# Reshaping a minibinder against a DOMON-like protein

The target is a DOMON-like domain-containing protein from Rhodocyclales.

Target sequence: MPTMPRLSPHARHPAPPGLQLAAEARLDATGLQLRYTLCGPLDRLNLPALRLAAPADGLWQHSCFEAFVALGGAAAYREFNFSPSRQWAVYDFDSYRQRSATPPPPWSANCRIERSADHLALQVTIPPRALPASGREPLQVALTAVLESADGTLSYWAQRHPTAQPDFHHREGFALMLNVEPTA

Our starting minibinder, 63 residues long: MPEIPDPEFERSLRRFARELRGVTDEDELEERVFRFLYRAEHEPPTGINFEEALEIVRAWRRE

Predicted starting complex, target first:
């Protein structure tokens, strides 16, 4: 029953007032369990409509929830994008912003979404086979989001913003160190 | 000068830098560089951060 950590928009790219976003992650034998909760006047945002669940590129150009996942101490990391549409994407990096030549393991996301006028929750579990070291080792994680306002501008949300402009790839922003926990 | 690991990204960044030759407002320059990097996020690989890209654009737009 821990308090969910809040994400904050980067000051250089303000979000519409009244929005609160929280995100949490837990790692156990079933994988990396993610939950994003967005509260407030959602009509001030452009949120993608529900679609058939499928992979897609470019999701980060619109409202999108994200997880950056690395083995502790490793330069390499994996970025997961989860749209409110139920579309998803995964990208591997060998080092800071250096895309890997090897494609990431194939997988299909099954996002559970609850949506109302003032609340959106997205839950997903990334299975062990889709995680670095098959989820058997501790992970350093950043939970982030991009929110598109109704006027088309973007805000960039994270637990930490280590740089003067948003940079979700910056390793100092991977603020969660997750050990493999007992399955509940 | 930071090195750019991907030749395709290098060519794209040079083209972008030339488009900025007339921009004198530093806030506009920084915003345009940020948006360029953001849109290039995953394809092709960039390998550089915002400060590095800004340094490169300032140098290359004078060429």
């Amino acid at each position: 029953m821990p308090t969910m950590p809040r994400l904050s928009p980067h000051a250089r790219h303000p979000a519409p007032p009244g929005l609160q976003l929280a995100a949490e992650a837990r790692l156990d034998a079933t994988g990396l369990q993610l939950r994003y909760t967005l509260c407030g006047p959602l009509d001030r945002l452009n949120l993608p409509a529900l679609r058939l669940a499928a992979p897609a590129d470019g999701l980060w150009q619109h409202s999108c929830f994200e997880a950056f996942v690395a083995l502790g101490g490793a330069a390499a990391y994996r970025e997961f994008n989860f749209s409110p549409s139920r579309q998803w994407a995964v990208y591997d990096f060998d080092s800071y912003r250096q895309r890997s030549a090897t494609p990431p393991p194939p997988w299909s996301a099954n996002c559970r979404i609850e949506r109302s006028a003032d609340h959106l929750a997205l839950q997903v579990t990334i299975p062990p086979r889709a995680l670095p070291a098959s989820g058997r080792e501790p992970l350093q994680v950043a939970l982030t989001a991009v929110l598109e306002s109704a006027d088309g501008t973007l805000s960039y949300w994270a637990q930490r913003h280590p740089t003067a402009q948003p940079d979700f790839h910056h390793r100092e922003g991977f603020a969660l160190m997750l050990n493999v926990e007992p399955t509940a | 000068m930071p090195e750019i690991p991907d030749p395709e990204f290098e060519r794209s960044l040079r083209r972008f830098a030339r488009e900025l030759r007339g921009v004198t407002d530093e806030d506009e320059l920084e915003e345009r560089v940020f948006r360029f990097l953001y849109r290039a996020e995953h394809e092709p690989p960039t390998g550089i951060n915002f400060e590095e890209a800004l340094e490169i654009v300032r140098a290359w737009r004078r060429e």

The target's site combines helical W60 and Q61, strand residues including E79, Y91, F93 and Y156, and loops bearing R12, H13, Y96 to R99, and Q165 to H169. The binder meets it mainly through helix 2 and the following loop.

Every structure here is predicted, and every verdict on binding is computed from those structures, not measured. A script picks each swap and applies it to the current lead, the best design so far.

## P44L

Q: The binder's loop residue P44 has no steady target contact. Could you say whether P44L is favourable for binding?

A: Yes, the prediction is strongly favourable, and this becomes the current lead. L44 only grazes the target's R97 and R99, while binder E41 and H42 each lose an interaction with target W60. Contacts don't explain the gain; perhaps removing proline relaxes the loop.

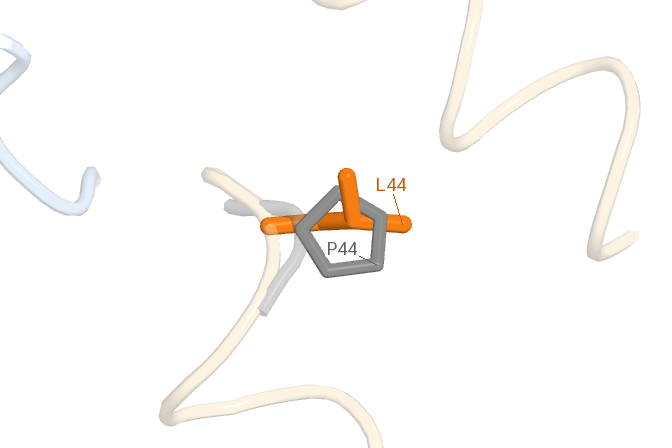
P44L, with the old side chain gray and the new one orange; target residues, blue in these close-ups, are too distant to appear. Only one of the repeated predictions is pictured each time, with dashes for its possible hydrogen bonds; the description keeps to bonds found in a majority of the models.

## E31N

Q: On helix 2, binder E31 just brushes the target's H13. Is E31N a gain-of-affinity swap?

A: No, predicted affinity falls, so E31 stays. N31 hydrogen-bonds to the target's R12 and Q165, but binder Y38 slips off target L154. The new bonds may not repay that loss, or the removal of an acid near R12.

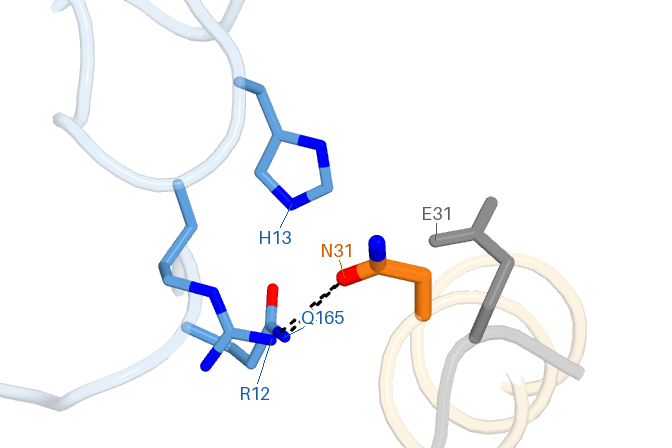
E31N with target R12, H13 and Q165.

## I48H

Q: The binder's loop residue I48 lightly touches target Y96 and R97. If I48H were the only difference, would binding stay the same?

A: No, it is predicted to drop sharply, and we keep I48. Histidine makes the same faint contacts, but binder P45 leaves target Q98, and binder T46 loses its backbone hydrogen bond to target R97. Isoleucine probably helps hold the loop in shape.

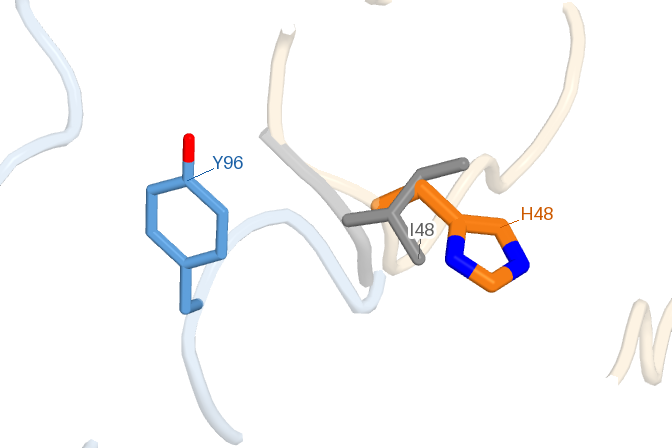
I48H with target Y96.

## Y38E

Q: Binder Y38, on helix 2, lies against the target's W60, L154 and Y156 and hydrogen-bonds to W60's backbone. Would you call Y38E favourable?

A: No, it is computed to be very unfavourable, and the lead stands. The binder has no reliable placement. An acid is probably costly to bury on this largely nonpolar patch, and it cannot donate a hydrogen bond to a backbone carbonyl.

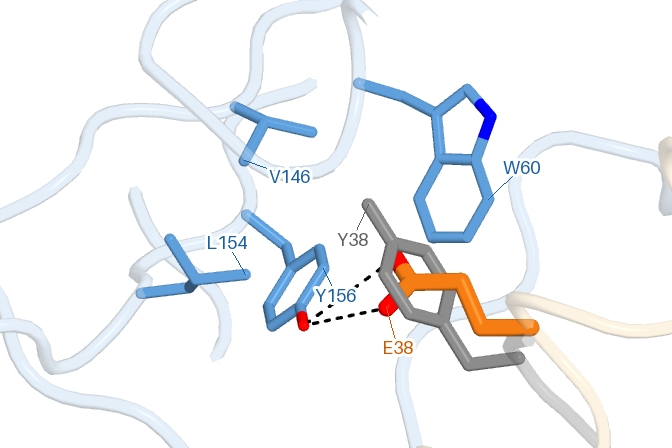
Y38E with target W60, V146, L154 and Y156.

## L37I and I48T

Q: Binder L37, on helix 2, grazes target R97, while loop residue I48 grazes Y96 and R97. Do L37I and I48T together gain affinity?

A: No, predicted affinity falls steeply, and both are dropped. No trustworthy complex emerges. Threonine may disturb the loop, or isoleucine's early branching may strain the helix; we cannot separate them.

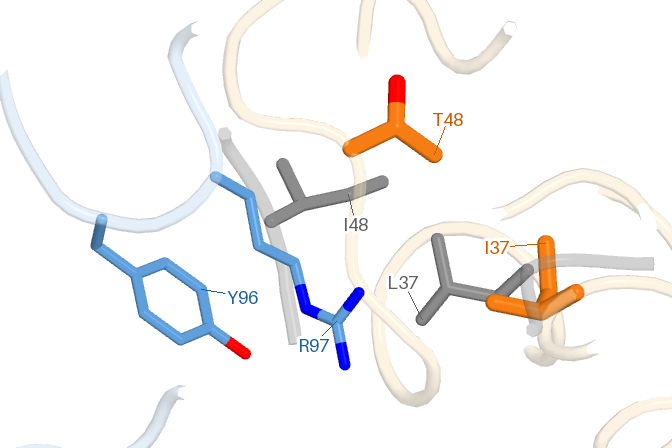
L37I and I48T with target Y96 and R97.

## F34L and Y38R

Q: On helix 2, binder F34 rests on the target's H13, Y156, Q165 and P166, and Y38 covers the W60 patch. With F34L and Y38R, would binding stay the same?

A: No, it is predicted to rise greatly, and both enter the current lead. L34 keeps its neighbours except Q165, which now hydrogen-bonds to binder E30. R38 retains the bond to W60's backbone and packs against W60 and Y156. Binder E41 also no longer crowds the target's acidic E79. The helix may be seated better, but neither swap can take the credit alone.

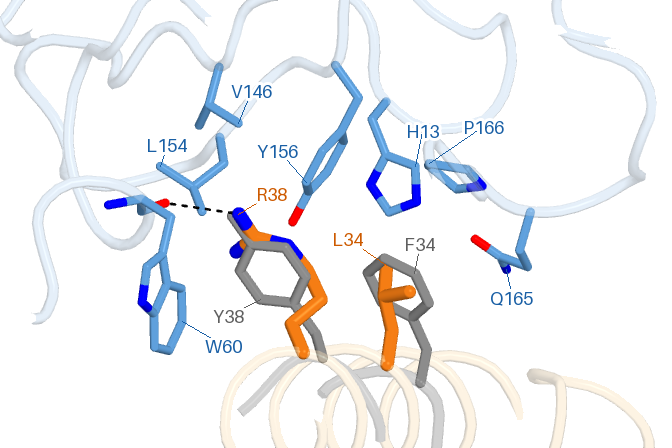
F34L and Y38R with target H13, W60, Y156, Q165 and P166.

## E41T

Q: Binder E41, on helix 2, forms a salt bridge with target R97 and both touches and hydrogen-bonds to H169. Is E41T a favourable change?

A: Yes, the prediction improves, and T41 joins the current lead. It nestles against the target's F93 and R97 and hydrogen-bonds to R97. A small, neutral side chain seems to suit this spot near the acidic E79, even at the price of a salt bridge.

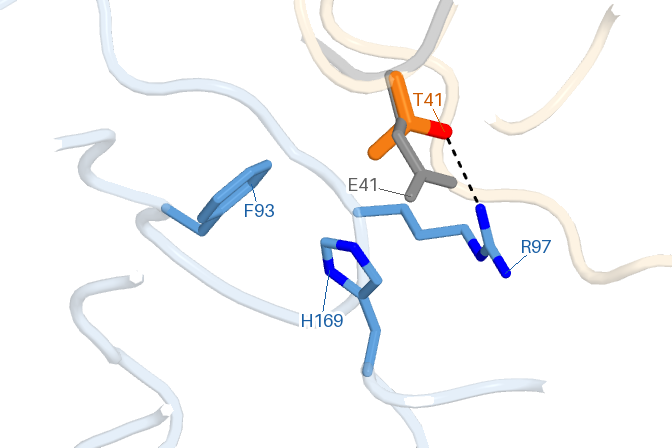
E41T with target F93, R97 and H169.

## E30P and P45A

Q: Binder E30, on helix 2, pairs with target R12 and hydrogen-bonds to Q165, while loop residue P45 leans on Q98. Do E30P and P45A gain affinity?

A: No, modelled affinity is far lower, so neither is kept. The binding position becomes uncertain. Proline removes the acid and tends to break helices, while alanine may loosen the loop; either could be responsible.

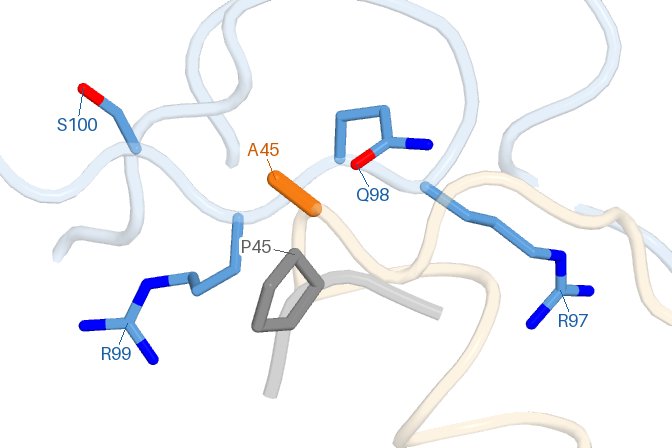
P45A laid onto the earlier design's pose, with target R97, Q98, R99 and S100.

## R39H

Q: Binder R39, on helix 2, lies against target W60 and hydrogen-bonds to Q61. With R39H alone, would binding stay the same?

A: Yes, about the same in prediction, and the lead is unchanged. H39 still meets W60 but lacks the Q61 bond, which apparently contributes little.

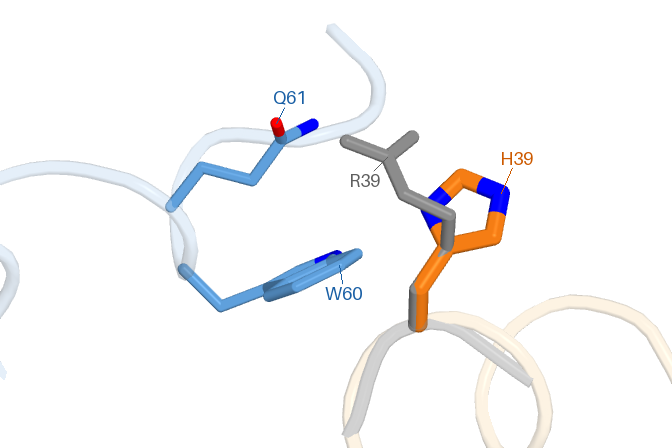
R39H with target W60 and Q61.

## T41Y

Q: Binder T41 sits against target F93 and R97, hydrogen-bonding to the latter. Could you say whether T41Y is favourable?

A: No, it is predicted to be highly unfavourable, and T41 remains. The binder finds no convincing position. A space that accepts glutamate or threonine is probably too tight for a rigid aromatic ring.

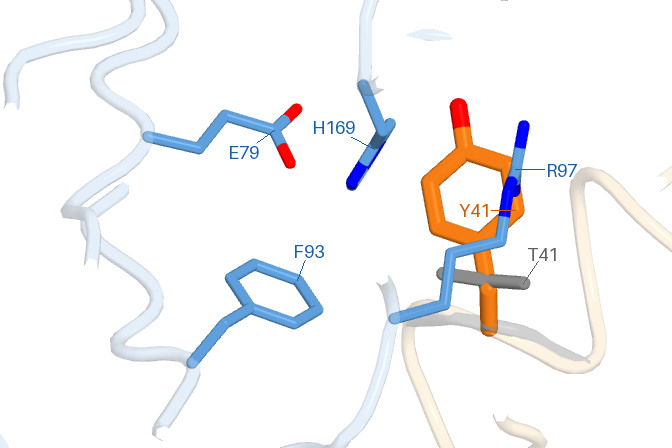
T41Y with target E79, F93, R97 and H169.

## L34I and R38F

Q: Binder L34 touches the target's H13, Y156 and P166, while R38 touches W60 and Y156 and bonds to W60's backbone. Do L34I and R38F raise affinity?

A: No, computed affinity declines, so the lead holds. I34 trades target P166 for Q165. F38 reaches target F168 but loses the backbone bond, and binder R35 gains one to target G152. Isoleucine's shape may fit less well, though phenylalanine could share the blame.

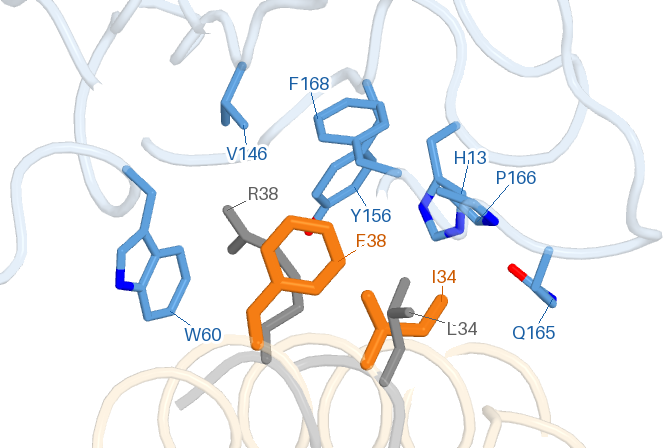
L34I and R38F with target H13, W60, Y156, Q165, P166 and F168.

## L34Y and I48R

Q: Binder L34 rests among target H13, Y156 and P166, and I48 skims Y96 and R97. Would L34Y with I48R leave binding the same?

A: No, a large decrease is predicted, and we discard both. No dependable pose results. Tyrosine may crowd its neighbours, but position 48 has already proved sensitive, and arginine there could repel target R97.

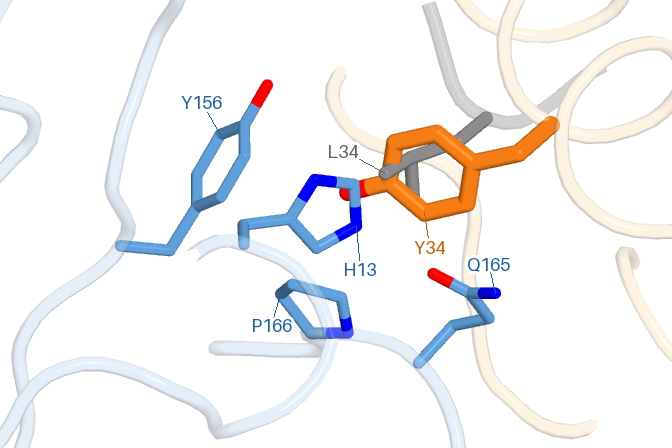
L34Y with target H13, Y156, Q165 and P166.

## R39W

Q: Binder R39 still contacts target W60 and Q61. Would you expect R39W to be favourable?

A: The prediction is neutral, so R39 stays. W39 lies against W60 without bonding to Q61, and binder E43 comes near the target's like-charged D57. Position 39 seems to have room for bulk without rewarding it.

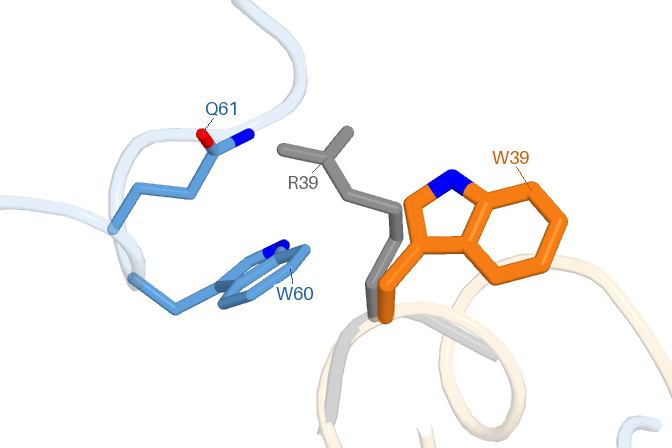
R39W with target W60 and Q61.

## R35W and I48W

Q: Binder R35, on helix 2, barely reaches target G152 and L154, and I48 barely reaches Y96 and R97. Do R35W and I48W gain affinity?

A: No, predicted affinity plunges, and the lead is retained. The binder's placement is unreliable. Either large ring might clash, although every design replacing I48 has fared badly, which casts suspicion there.

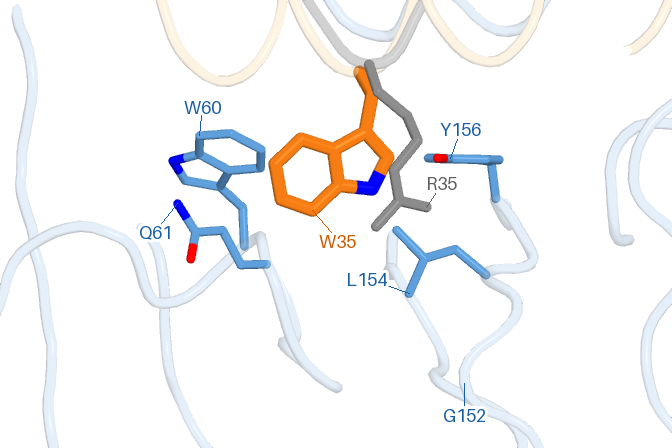
R35W with target W60, Q61, G152, L154 and Y156.

## R38Q

Q: Binder R38 packs against target W60 and Y156 and bonds to W60's backbone. If R38Q were the only difference, would binding stay the same?

A: Yes, it is expected to be much the same, and R38 stays. Q38 keeps only the W60 packing, so the backbone bond and positive charge look dispensable. Glutamine resembles glutamate in size, suggesting that charge was the trouble with Y38E, though that swap was made in an earlier lead.

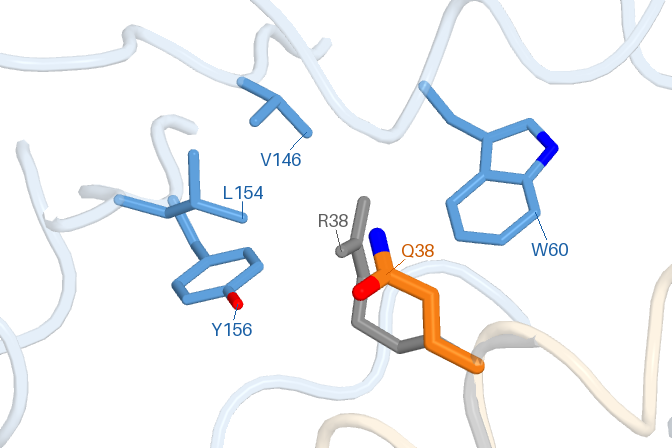
R38Q with target W60, V146, L154 and Y156.

## D27E and R39K

Q: On helix 2, binder D27 forms a salt bridge with target R12, and R39 contacts W60 and Q61. Are D27E and R39K favourable together?

A: They are neutral in prediction, and neither is adopted. E27 has no lasting target contact, and K39 keeps only W60. The lost bridge may matter little because binder E30 can also pair with R12.

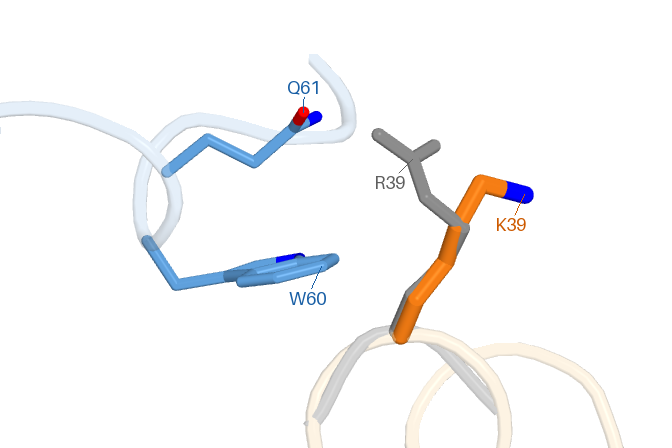
R39K with target W60 and Q61.

## R38W

Q: Binder R38 sits on target W60 and Y156, bonded to W60's backbone. Is R38W a gain-of-affinity swap?

A: No, predicted affinity is essentially unchanged, and R38 is kept. W38 extends its packing to target P166 and F168 but gives up the backbone bond. Wider contact apparently brings no net benefit here.

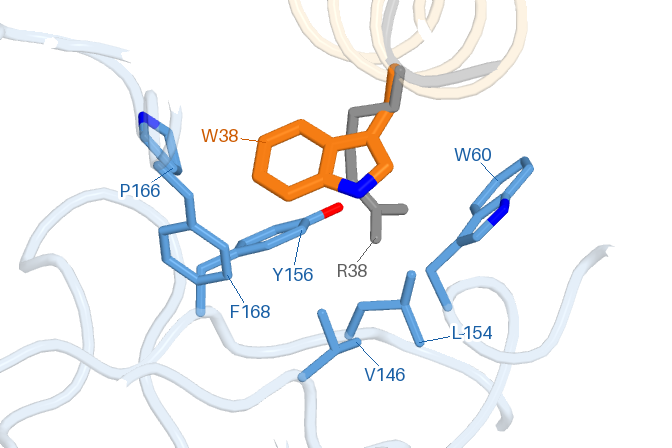
R38W with target W60, Y156, P166 and F168.

## What this target wants

The best design carries F34L, Y38R, E41T and P44L. Its interface is confidently modelled, and its predicted binding is far better than the start's.

Final sequence: MPEIPDPEFERSLRRFARELRGVTDEDELEERVLRFLRRATHELPTGINFEEALEIVRAWRRE

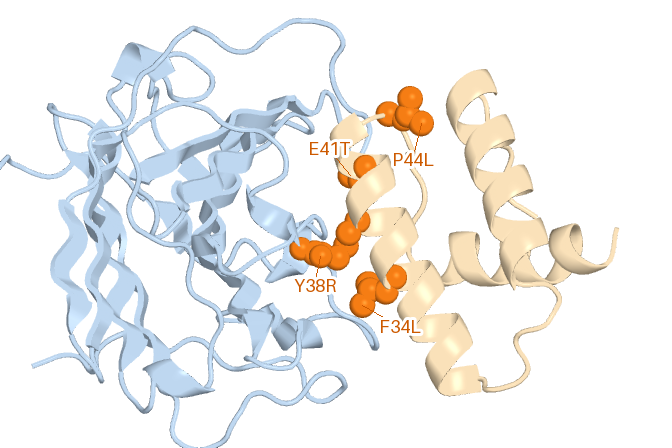
The final complex, target pale blue and binder pale orange, with side chains that differ from the start as orange spheres.

Along helix 2, the predictions favour leucine at 34 against the target's H13, Y156 and P166, though it was introduced only alongside R38. Position 38 should cover target W60, which arginine, glutamine and tryptophan do about equally well. Position 41 prefers small, neutral threonine beside target F93 and R97. Position 39 is permissive, and the acids at 27, 30 and 31 are reasonable to keep near target R12 and H13.

Binder H42 hydrogen-bonds to target E79, and the backbones of T46 and G47 pair with target R97. These were never swapped, so their importance is inferred from contacts alone. Around them, the predictions favour leucine at 44 and isoleucine at 48, although both scarcely touch the target.

The predictions argue against an acid at 38, a bulky ring at 41, replacing I48 and, less certainly, proline at 30.